Biochemist: A loop phenylalanine stands out at this site on our target, a DUF4325 domain-containing protein from Pasteurellaceae.

The target sequence is: MIEKIRVADFSPVPFGRYPTDGNFSGQRFRRERLKNAFQNSENEKIQVDFNGIVPVGSSFLDESFGGLIRDEGMSFKDVWERLEIISDFPIYEIQIKNILQDAEEELKVNNSELE

The starting design, a 94-residue minibinder, is: SMKEKVKKALKRAEAMLSVFEKMIKKAEKMAKENNDEELKKEAEKKRKKYEILKKFKEENKKNLEALQFAEFASFMLLEKLEKAIDKARARAAQ

This is the structural model for those sequences.
């Protein structure tokens, strides 16, 4: 099954990291839309469509997608293999891949320090 | 049409400038609450650039390339401001 998430349906002007930054922050987008989509094992692919919004910055993307690994316990492999980015603005896919890789590397470093 | 492209570019520039100002206001409030002089200086710099870009957009409402520049410049300044806010959050957590 393919679940489609349109960022514009969440907000045409998403910004910020936390709810205290604004009503349509990256943390809220992760908790309300992304987490449920990835936790549904019937979803073979999750399409996130960035068309129809003003550009979002790295803080929104990092809290939305990086938080899937840091805070929701997912792995880079499981997220990236199911994630499809739909955008006329091509840099989002690159930014999101880098964000996911960095979040997993940070998690590995923290785990090795606990061991 | 060119008129439709200009209307779309104007709406996009206005939306991006609005988001930029909202984050400037967040930075100004955070700097005051945390007595963070570094964030205060950064917010002051961004406020000045915001006012320049807002005026530039108003003076160029029918110029497609100028409106696209206003949107792009606002996005890049917003990105830098968001990083300054993140650094200020790290300072406050120490």
């Amino acid at each position: 099954m393919i679940e489609k998430i349109r960022v514009a349906d969440f907000s045409p002007v998403p910004f910020g990291r936390y709810p205290t930054d604004g009503n349509f922050s990256g943390q809220r987008f992760r908790r309300e839309r992304l987490k449920n989509a990835f936790q549904n094992s019937e979803n073979e692919k999750i399409q996130v469509d960035f068309n129809g919004i003003v550009p979002v910055g790295s803080s929104f993307l990092d809290e939305s997608f990086g938080g899937l690994i840091r805070d929701e316990g997912m792995s880079f492999k499981d997220v990236w293999e199911r994630l499809e980015i739909i955008s006329d603005f091509p840099i989002y896919e690159i930014q999101i891949k880098n964000i996911l890789q960095d979040a997993e590397e940070e998690l590995k470093v923290n785990n090795s320090e606990l061991e | 049409s060119m008129k439709e492209k200009v209307k779309k570019a104007l709406k996009r520039a206005e939306a991006m400038l609005s988001v930029f100002e909202k984050m400037i206001k967040k930075a100004e409030k955070m700097a005051k609450e945390n007595n963070d002089e570094e964030l205060k200086k950064e917010a002051e710099k961004k406020r000045k650039k915001y006012e320049i870009l807002k005026k530039f957009k108003e003076e160029n409402k029918k110029n497609l390339e100028a409106l696209q520049f206003a949107e792009f410049a606002s996005f890049m300044l917003l990105e830098k401001l968001e990083k300054a806010i993140d650094k200020a959050r790290a300072r406050a957590a120490q």

How does the binder meet it?

Structural biologist: The binder's first helix lies against that residue, target Phe15, and reaches target Thr20, Asp21 and Ile53 to Pro55. Its third helix runs along target Pro55 to Ser59, then Arg17, Tyr18 and Asp21. All structures and outcomes here are computed predictions, and real binding may differ.

Biochemist: Each trial makes one substitution in the incumbent, the best design so far. Would Asp86Leu change how the starting design binds?

Structural biologist: Yes, predicted binding is far weaker. Asp86, in the third helix, forms a salt bridge with target Arg17 and a hydrogen bond with target Ser59. Leucine's side chain can make neither, which may be why no reliable complex emerges.

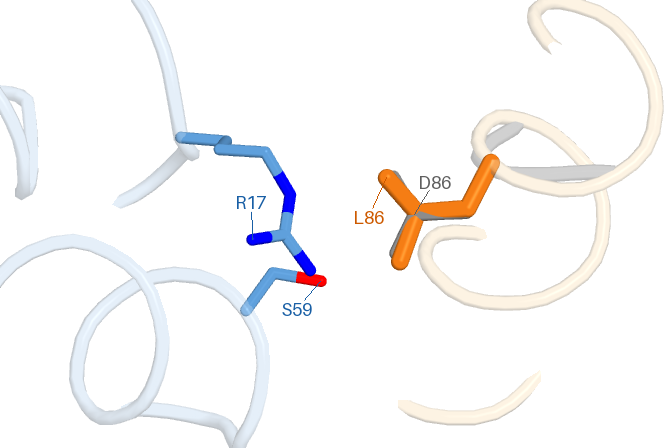
Asp86Leu overlaid on the earlier pose near Arg17 and Ser59, with the old side chain gray, the new one orange and target residues blue. Dashes in these pictures mark polar contacts in a single prediction; the discussion ignores those that don't recur across predictions.

Biochemist: Is the effect of Lys22Gln on affinity positive, negative or null?

Structural biologist: Positive, as modelled, so this becomes the incumbent. Both side chains lie against target Phe15 from the first helix. A neutral amide may be easier to shield from water there than a charged amine.

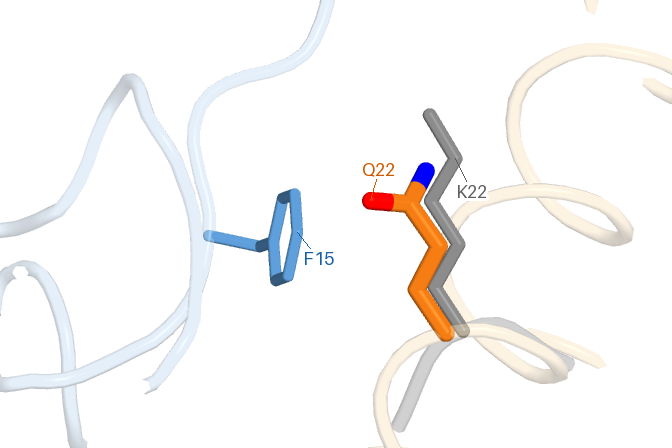
Lys22Gln beside target Phe15.

Biochemist: Weaker or stronger with Lys29Glu?

Structural biologist: Stronger, by prediction, and it is carried forward with Gln22. Neither residue at this first-helix position keeps a steady hold on the target, so the contacts don't explain the gain.

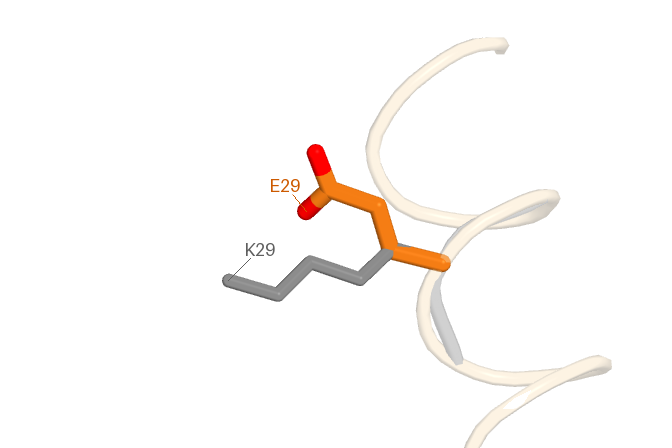
Lys29Glu, with no target residue close enough to draw.

Biochemist: Does Asp86Thr impair binding?

Structural biologist: Yes, severely, in the prediction. The incumbent's Asp86 rests against target Arg17 and pairs with its charge, whereas the threonine variant cannot be placed with confidence. A hydroxyl seems a poor replacement for the carboxylate.

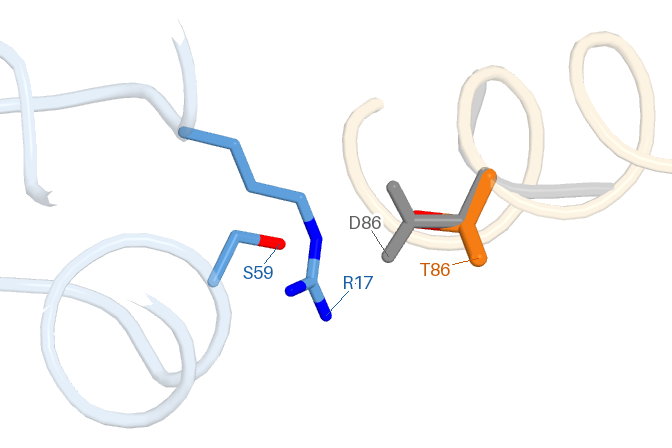
Asp86Thr overlaid on the earlier pose near target Arg17 and Ser59.

Biochemist: Is Glu82Met a favourable change?

Structural biologist: No, it is predicted to be highly unfavourable. From the third helix, Glu82 hydrogen-bonds to the backbone of target Gly16 and touches target Ser59. Methionine has similar reach but no carboxylate, and losing that polar link may be what leaves the binding mode uncertain.

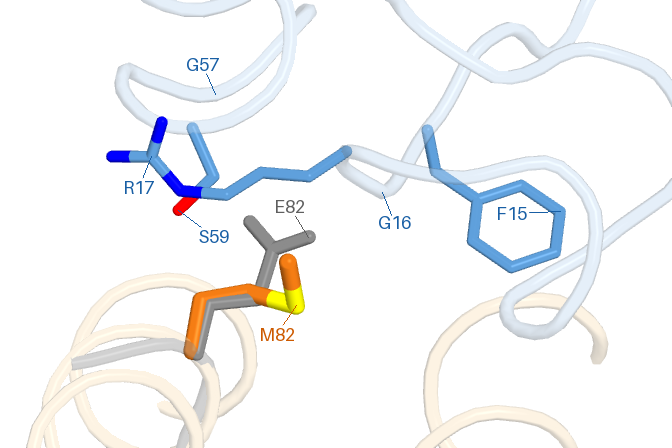
Glu82Met overlaid on the earlier pose near target Phe15, Gly16, Arg17 and Ser59.

Biochemist: Would Glu71Asn bind any differently from the incumbent?

Structural biologist: Yes, it is expected to bind much more weakly. Glu71, in the third helix, leans on target Pro55. Asparagine loses that contact, and binder Arg12 also loses its hydrogen bond to the backbone of target Ile53. A shorter polar side chain probably offers the proline ring too little nonpolar surface.

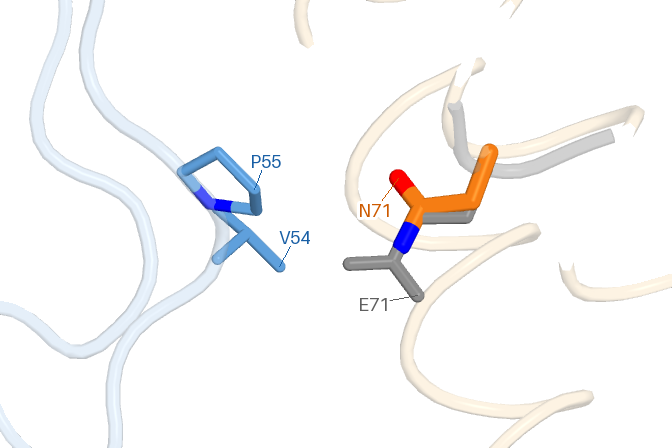
Glu71Asn near target Val54 and Pro55.

Biochemist: Is the effect of Phe75Tyr positive, negative or null?

Structural biologist: Strongly negative, as computed. Phe75, one turn further along, covers target Pro55, Val56 and Gly57. Tyrosine keeps the first two and adds a hydrogen bond to the Val56 backbone, but leaves Gly57, while binder Asp86 no longer nestles against target Arg17. The hydroxyl may shift a close fit, costing more than its new bond earns.

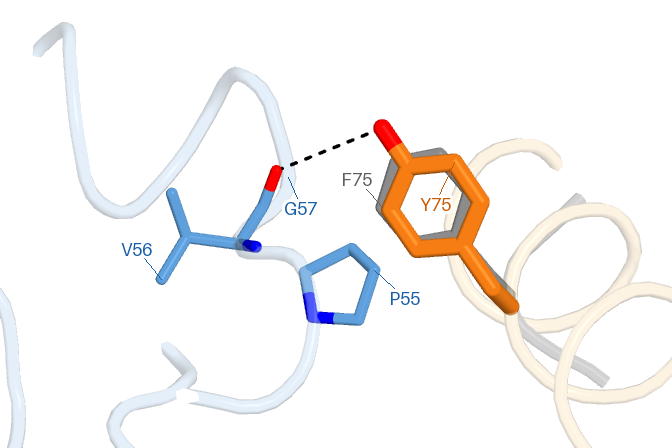
Phe75Tyr beside target Pro55, Val56 and Gly57.

Biochemist: With Arg89Lys, is binding weaker or stronger?

Structural biologist: Predicted to be far weaker. Arg89, late in the third helix, lies against target Tyr18 and forms a salt bridge with target Asp21, despite the like charge of target Arg17 nearby. Lysine keeps the charge yet gives no dependable complex, suggesting that arginine's reach and flat guanidinium group matter too.

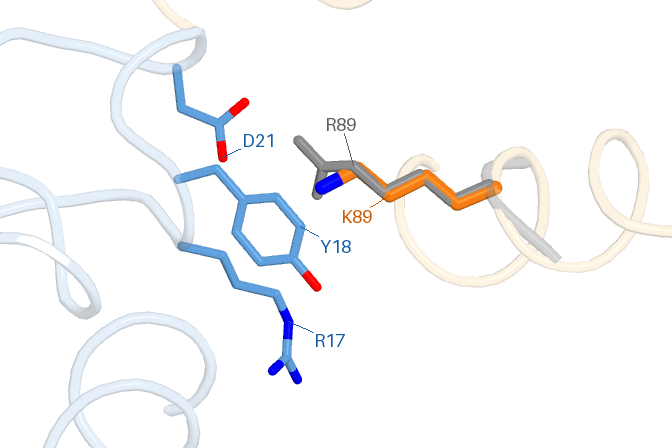
Arg89Lys overlaid on the earlier pose near target Arg17, Tyr18 and Asp21.

Biochemist: Does Arg89His impair binding?

Structural biologist: Yes, the modelled loss is large, and the binder's placement is unresolved. Histidine is flat, but shorter and mostly neutral, so it probably cannot serve both target Tyr18 and Asp21 as arginine does.

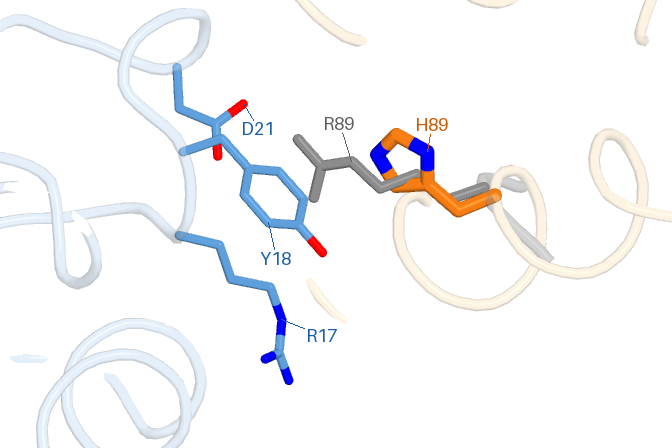
Arg89His near target Arg17, Tyr18 and Asp21.

Biochemist: Does Met23Arg count as favourable?

Structural biologist: No, it is very unfavourable in the prediction. Met23, in the first helix, fits against target Phe15 and Asp21. Arginine could in principle pair with that aspartate, but no trustworthy arrangement appears. A bulky charged group may be hard to accommodate where a flexible nonpolar chain sits.

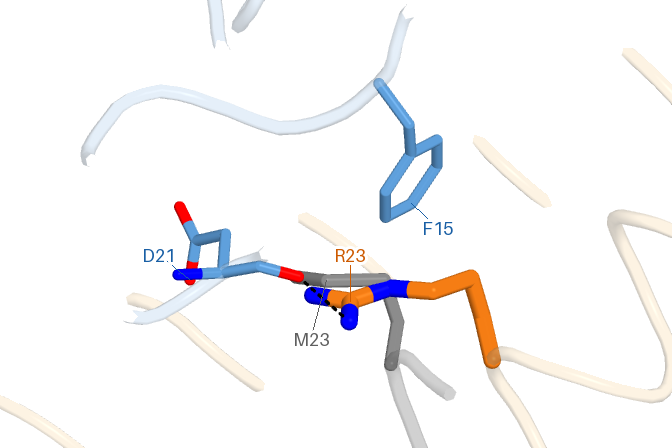
Met23Arg near target Phe15 and Asp21.

Biochemist: Would Phe75Ile alter binding?

Structural biologist: Yes, computed binding is much weaker, and the complex is poorly defined. Isoleucine is hydrophobic, but its short, branched shape probably cannot span target Pro55 to Gly57. Together with the tyrosine result, this suggests a need for a flat ring with no polar tip.

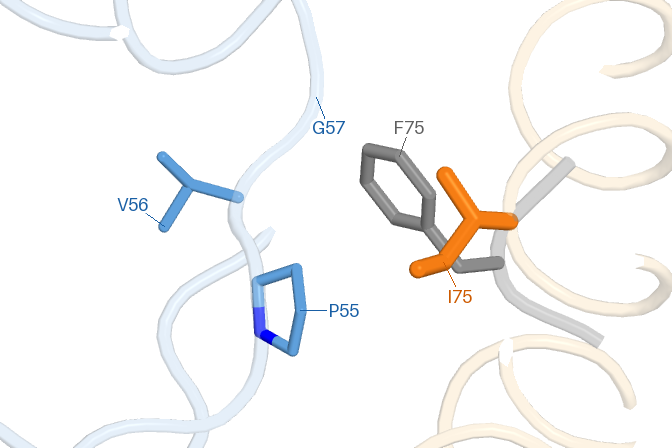
Phe75Ile near target Pro55, Val56 and Gly57.

Biochemist: Is the effect of Glu71Leu positive, negative or null?

Structural biologist: Positive, by prediction, and Leu71 joins Gln22 and Glu29 in the incumbent. Like glutamate, leucine touches target Pro55, but with a wholly nonpolar side chain. Since asparagine also removes the charge and fares badly, the gain probably comes from hydrophobic contact with the ring.

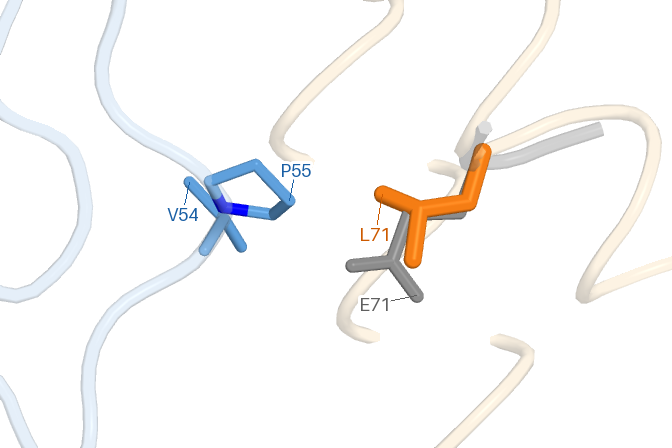
Glu71Leu beside target Val54 and Pro55.

Biochemist: Weaker or stronger with Glu79Met?

Structural biologist: Far weaker, as modelled. Glu79, in the third helix, touches target Gly57 and hydrogen-bonds to both the backbone and side chain of target Ser58. Methionine only grazes Gly57. Binder Glu82 picks up a bond to the Ser58 backbone, but binder Arg12 and Met16 lose contact with target Val54 and Pro55 respectively, and binder Lys26 loses a hydrogen bond to target Thr20. The carboxylate at 79 seems to help align the whole interface.

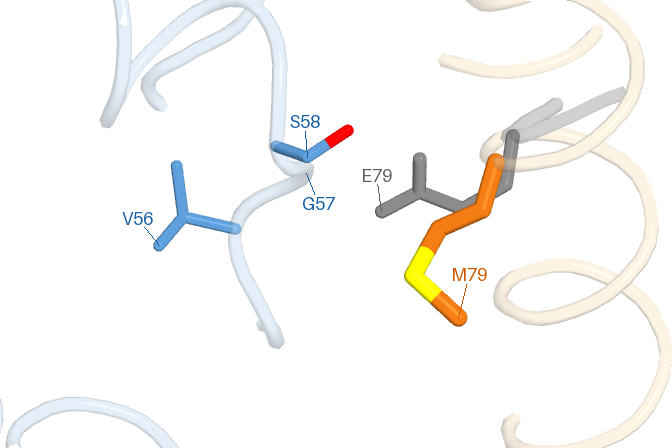
Glu79Met near target Val56, Gly57 and Ser58.

Biochemist: Does Arg12Val impair binding?

Structural biologist: Yes, predicted binding falls, though less than in the previous trial. Arg12, in the first helix, hydrogen-bonds to the backbone of target Ile53 and rests along target Val54. Valine just brushes Val54 and Pro55, presumably being too short, and has no side-chain donor for that bond.

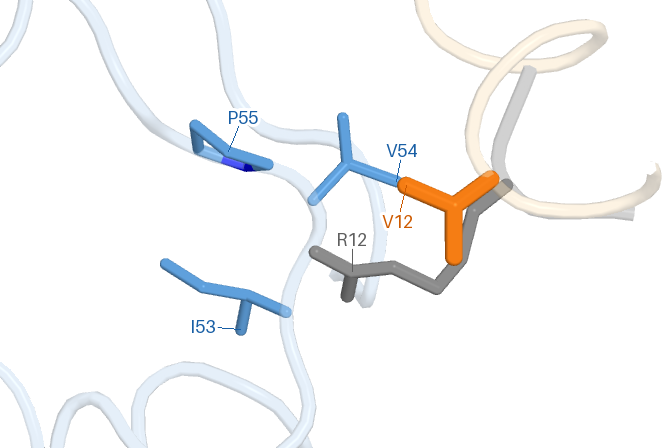
Arg12Val near target Ile53, Val54 and Pro55.

Biochemist: Is Ala73Lys favourable for binding?

Structural biologist: Yes, it is predicted to be, and the incumbent now carries Lys73 as well. Neither alanine nor lysine at this third-helix position makes lasting contact with the target, so the interface offers no direct explanation.

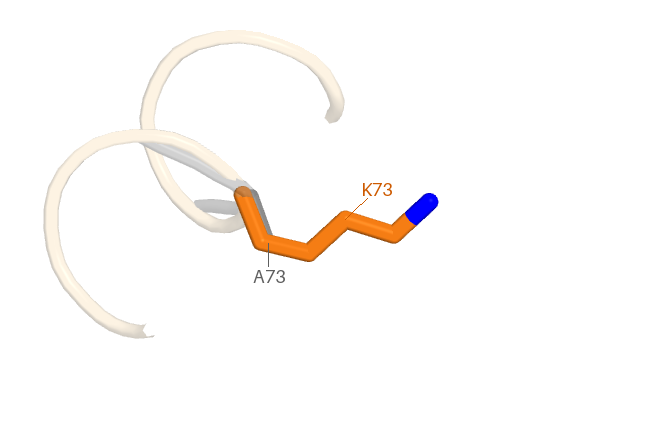
Ala73Lys, with no target residue near enough to show.

Biochemist: Would Met16Ala bind any differently?

Structural biologist: Yes, far more weakly, as computed. Met16, in the first helix, covers target Val54 and Pro55, while alanine scarcely reaches Val54. Binder Arg12 slips off Val54 and binder Phe75 off target Gly57, and binder Lys26 trades a hydrogen bond to target Thr20 for closer contact with target Asp21. Removing this hydrophobic bulk probably leaves a gap that unsettles both helices.

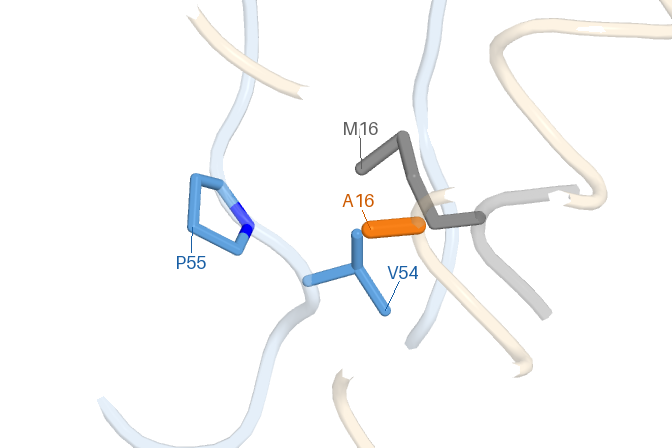
Met16Ala near target Val54 and Pro55.

Biochemist: Is the effect of Arg89Phe positive, negative or null?

Structural biologist: Sharply negative in the prediction, with no convincing docked structure. Phenylalanine might stack on target Tyr18, but cannot form arginine's salt bridge to target Asp21. With lysine and histidine also faring badly, neither charge nor flatness alone appears sufficient.

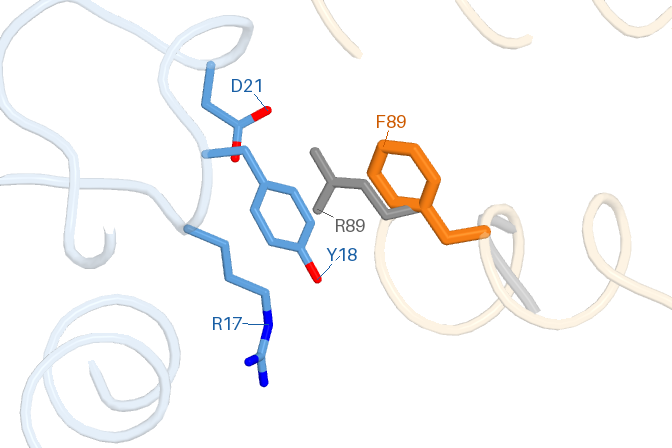
Arg89Phe overlaid on the earlier pose near target Arg17, Tyr18 and Asp21.

Biochemist: Weaker or stronger with Asp86Asn?

Structural biologist: Much weaker, by prediction, and the bound position is uncertain. Asparagine nearly matches aspartate's shape but cannot form the salt bridge to target Arg17. Alongside leucine and threonine, it points to negative charge as the requirement.

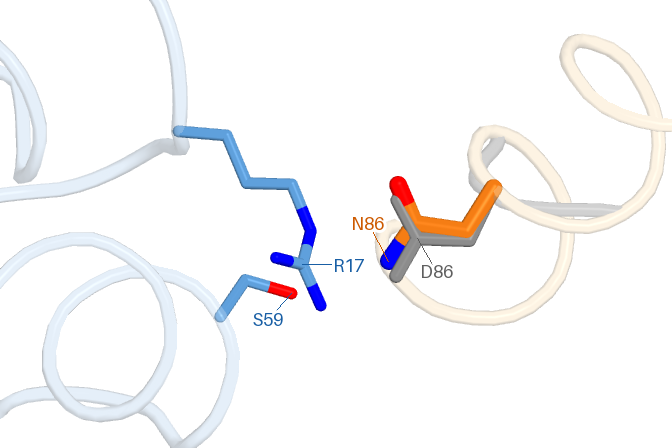
Asp86Asn overlaid on the earlier pose near target Arg17 and Ser59.

Biochemist: Does Glu82Asn impair binding?

Structural biologist: Yes, it is expected to do so greatly, and no reliable complex results. Asparagine is polar, but neutral and probably too short to reproduce glutamate's contacts with the target's Gly16 backbone and Ser59. Taken with methionine, this suggests that length or polarity alone is not enough.

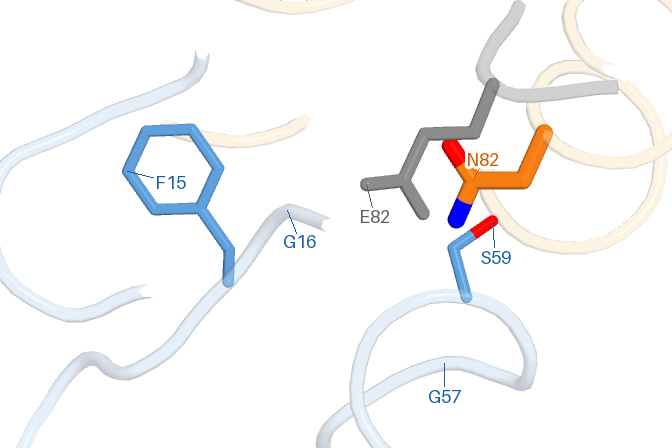
Glu82Asn near target Phe15, Gly16, Gly57 and Ser59.

Biochemist: Which design is best overall?

Structural biologist: The one carrying Lys22Gln, Lys29Glu, Glu71Leu and Ala73Lys. It is predicted to bind far better than the starting design, and its interface is modelled with confidence.

Its sequence is: SMKEKVKKALKRAEAMLSVFEQMIKKAEEMAKENNDEELKKEAEKKRKKYEILKKFKEENKKNLEALQFALFKSFMLLEKLEKAIDKARARAAQ

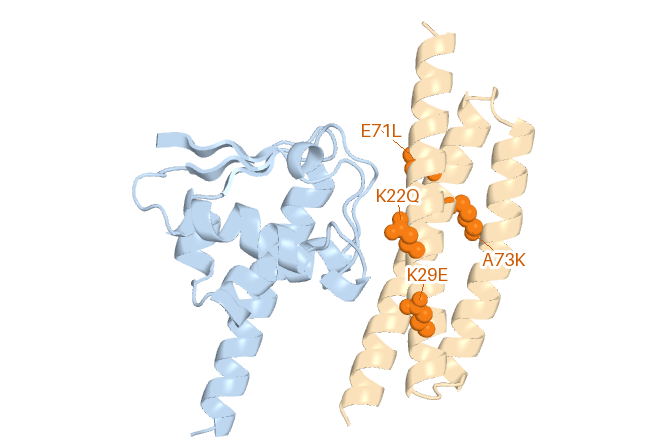
The final complex, with the target pale blue, the binder pale orange and the side chains that differ from the start as orange spheres.

Biochemist: So what does this target want from a binder?

Structural biologist: The predictions favour nonpolar cover for the target's Val54 to Gly57 loop, supplied by binder Met16, Leu71 and the plain ring of Phe75. Around target Phe15, they favour binder Met23 and a neutral Gln22. Binder Val19 also touches that ring, and binder Lys26 engages target Thr20 and Asp21, though neither is varied here.

The polar contacts look exacting. The predictions favour binder carboxylates at Glu79 for target Ser58, Glu82 for the target Gly16 backbone and Asp86 for target Arg17. They also favour binder Arg89 for target Tyr18 and Asp21, and binder Arg12 for the target Ile53 backbone. Glu29 and Lys73 help without any evident contact.

They argue against neutralising those three carboxylates, replacing either arginine, shrinking Met16, or putting a charge at binder position 23 or a short polar residue at 71. At positions 75, 86 and 89, even a close chemical relative is predicted to cost a great deal.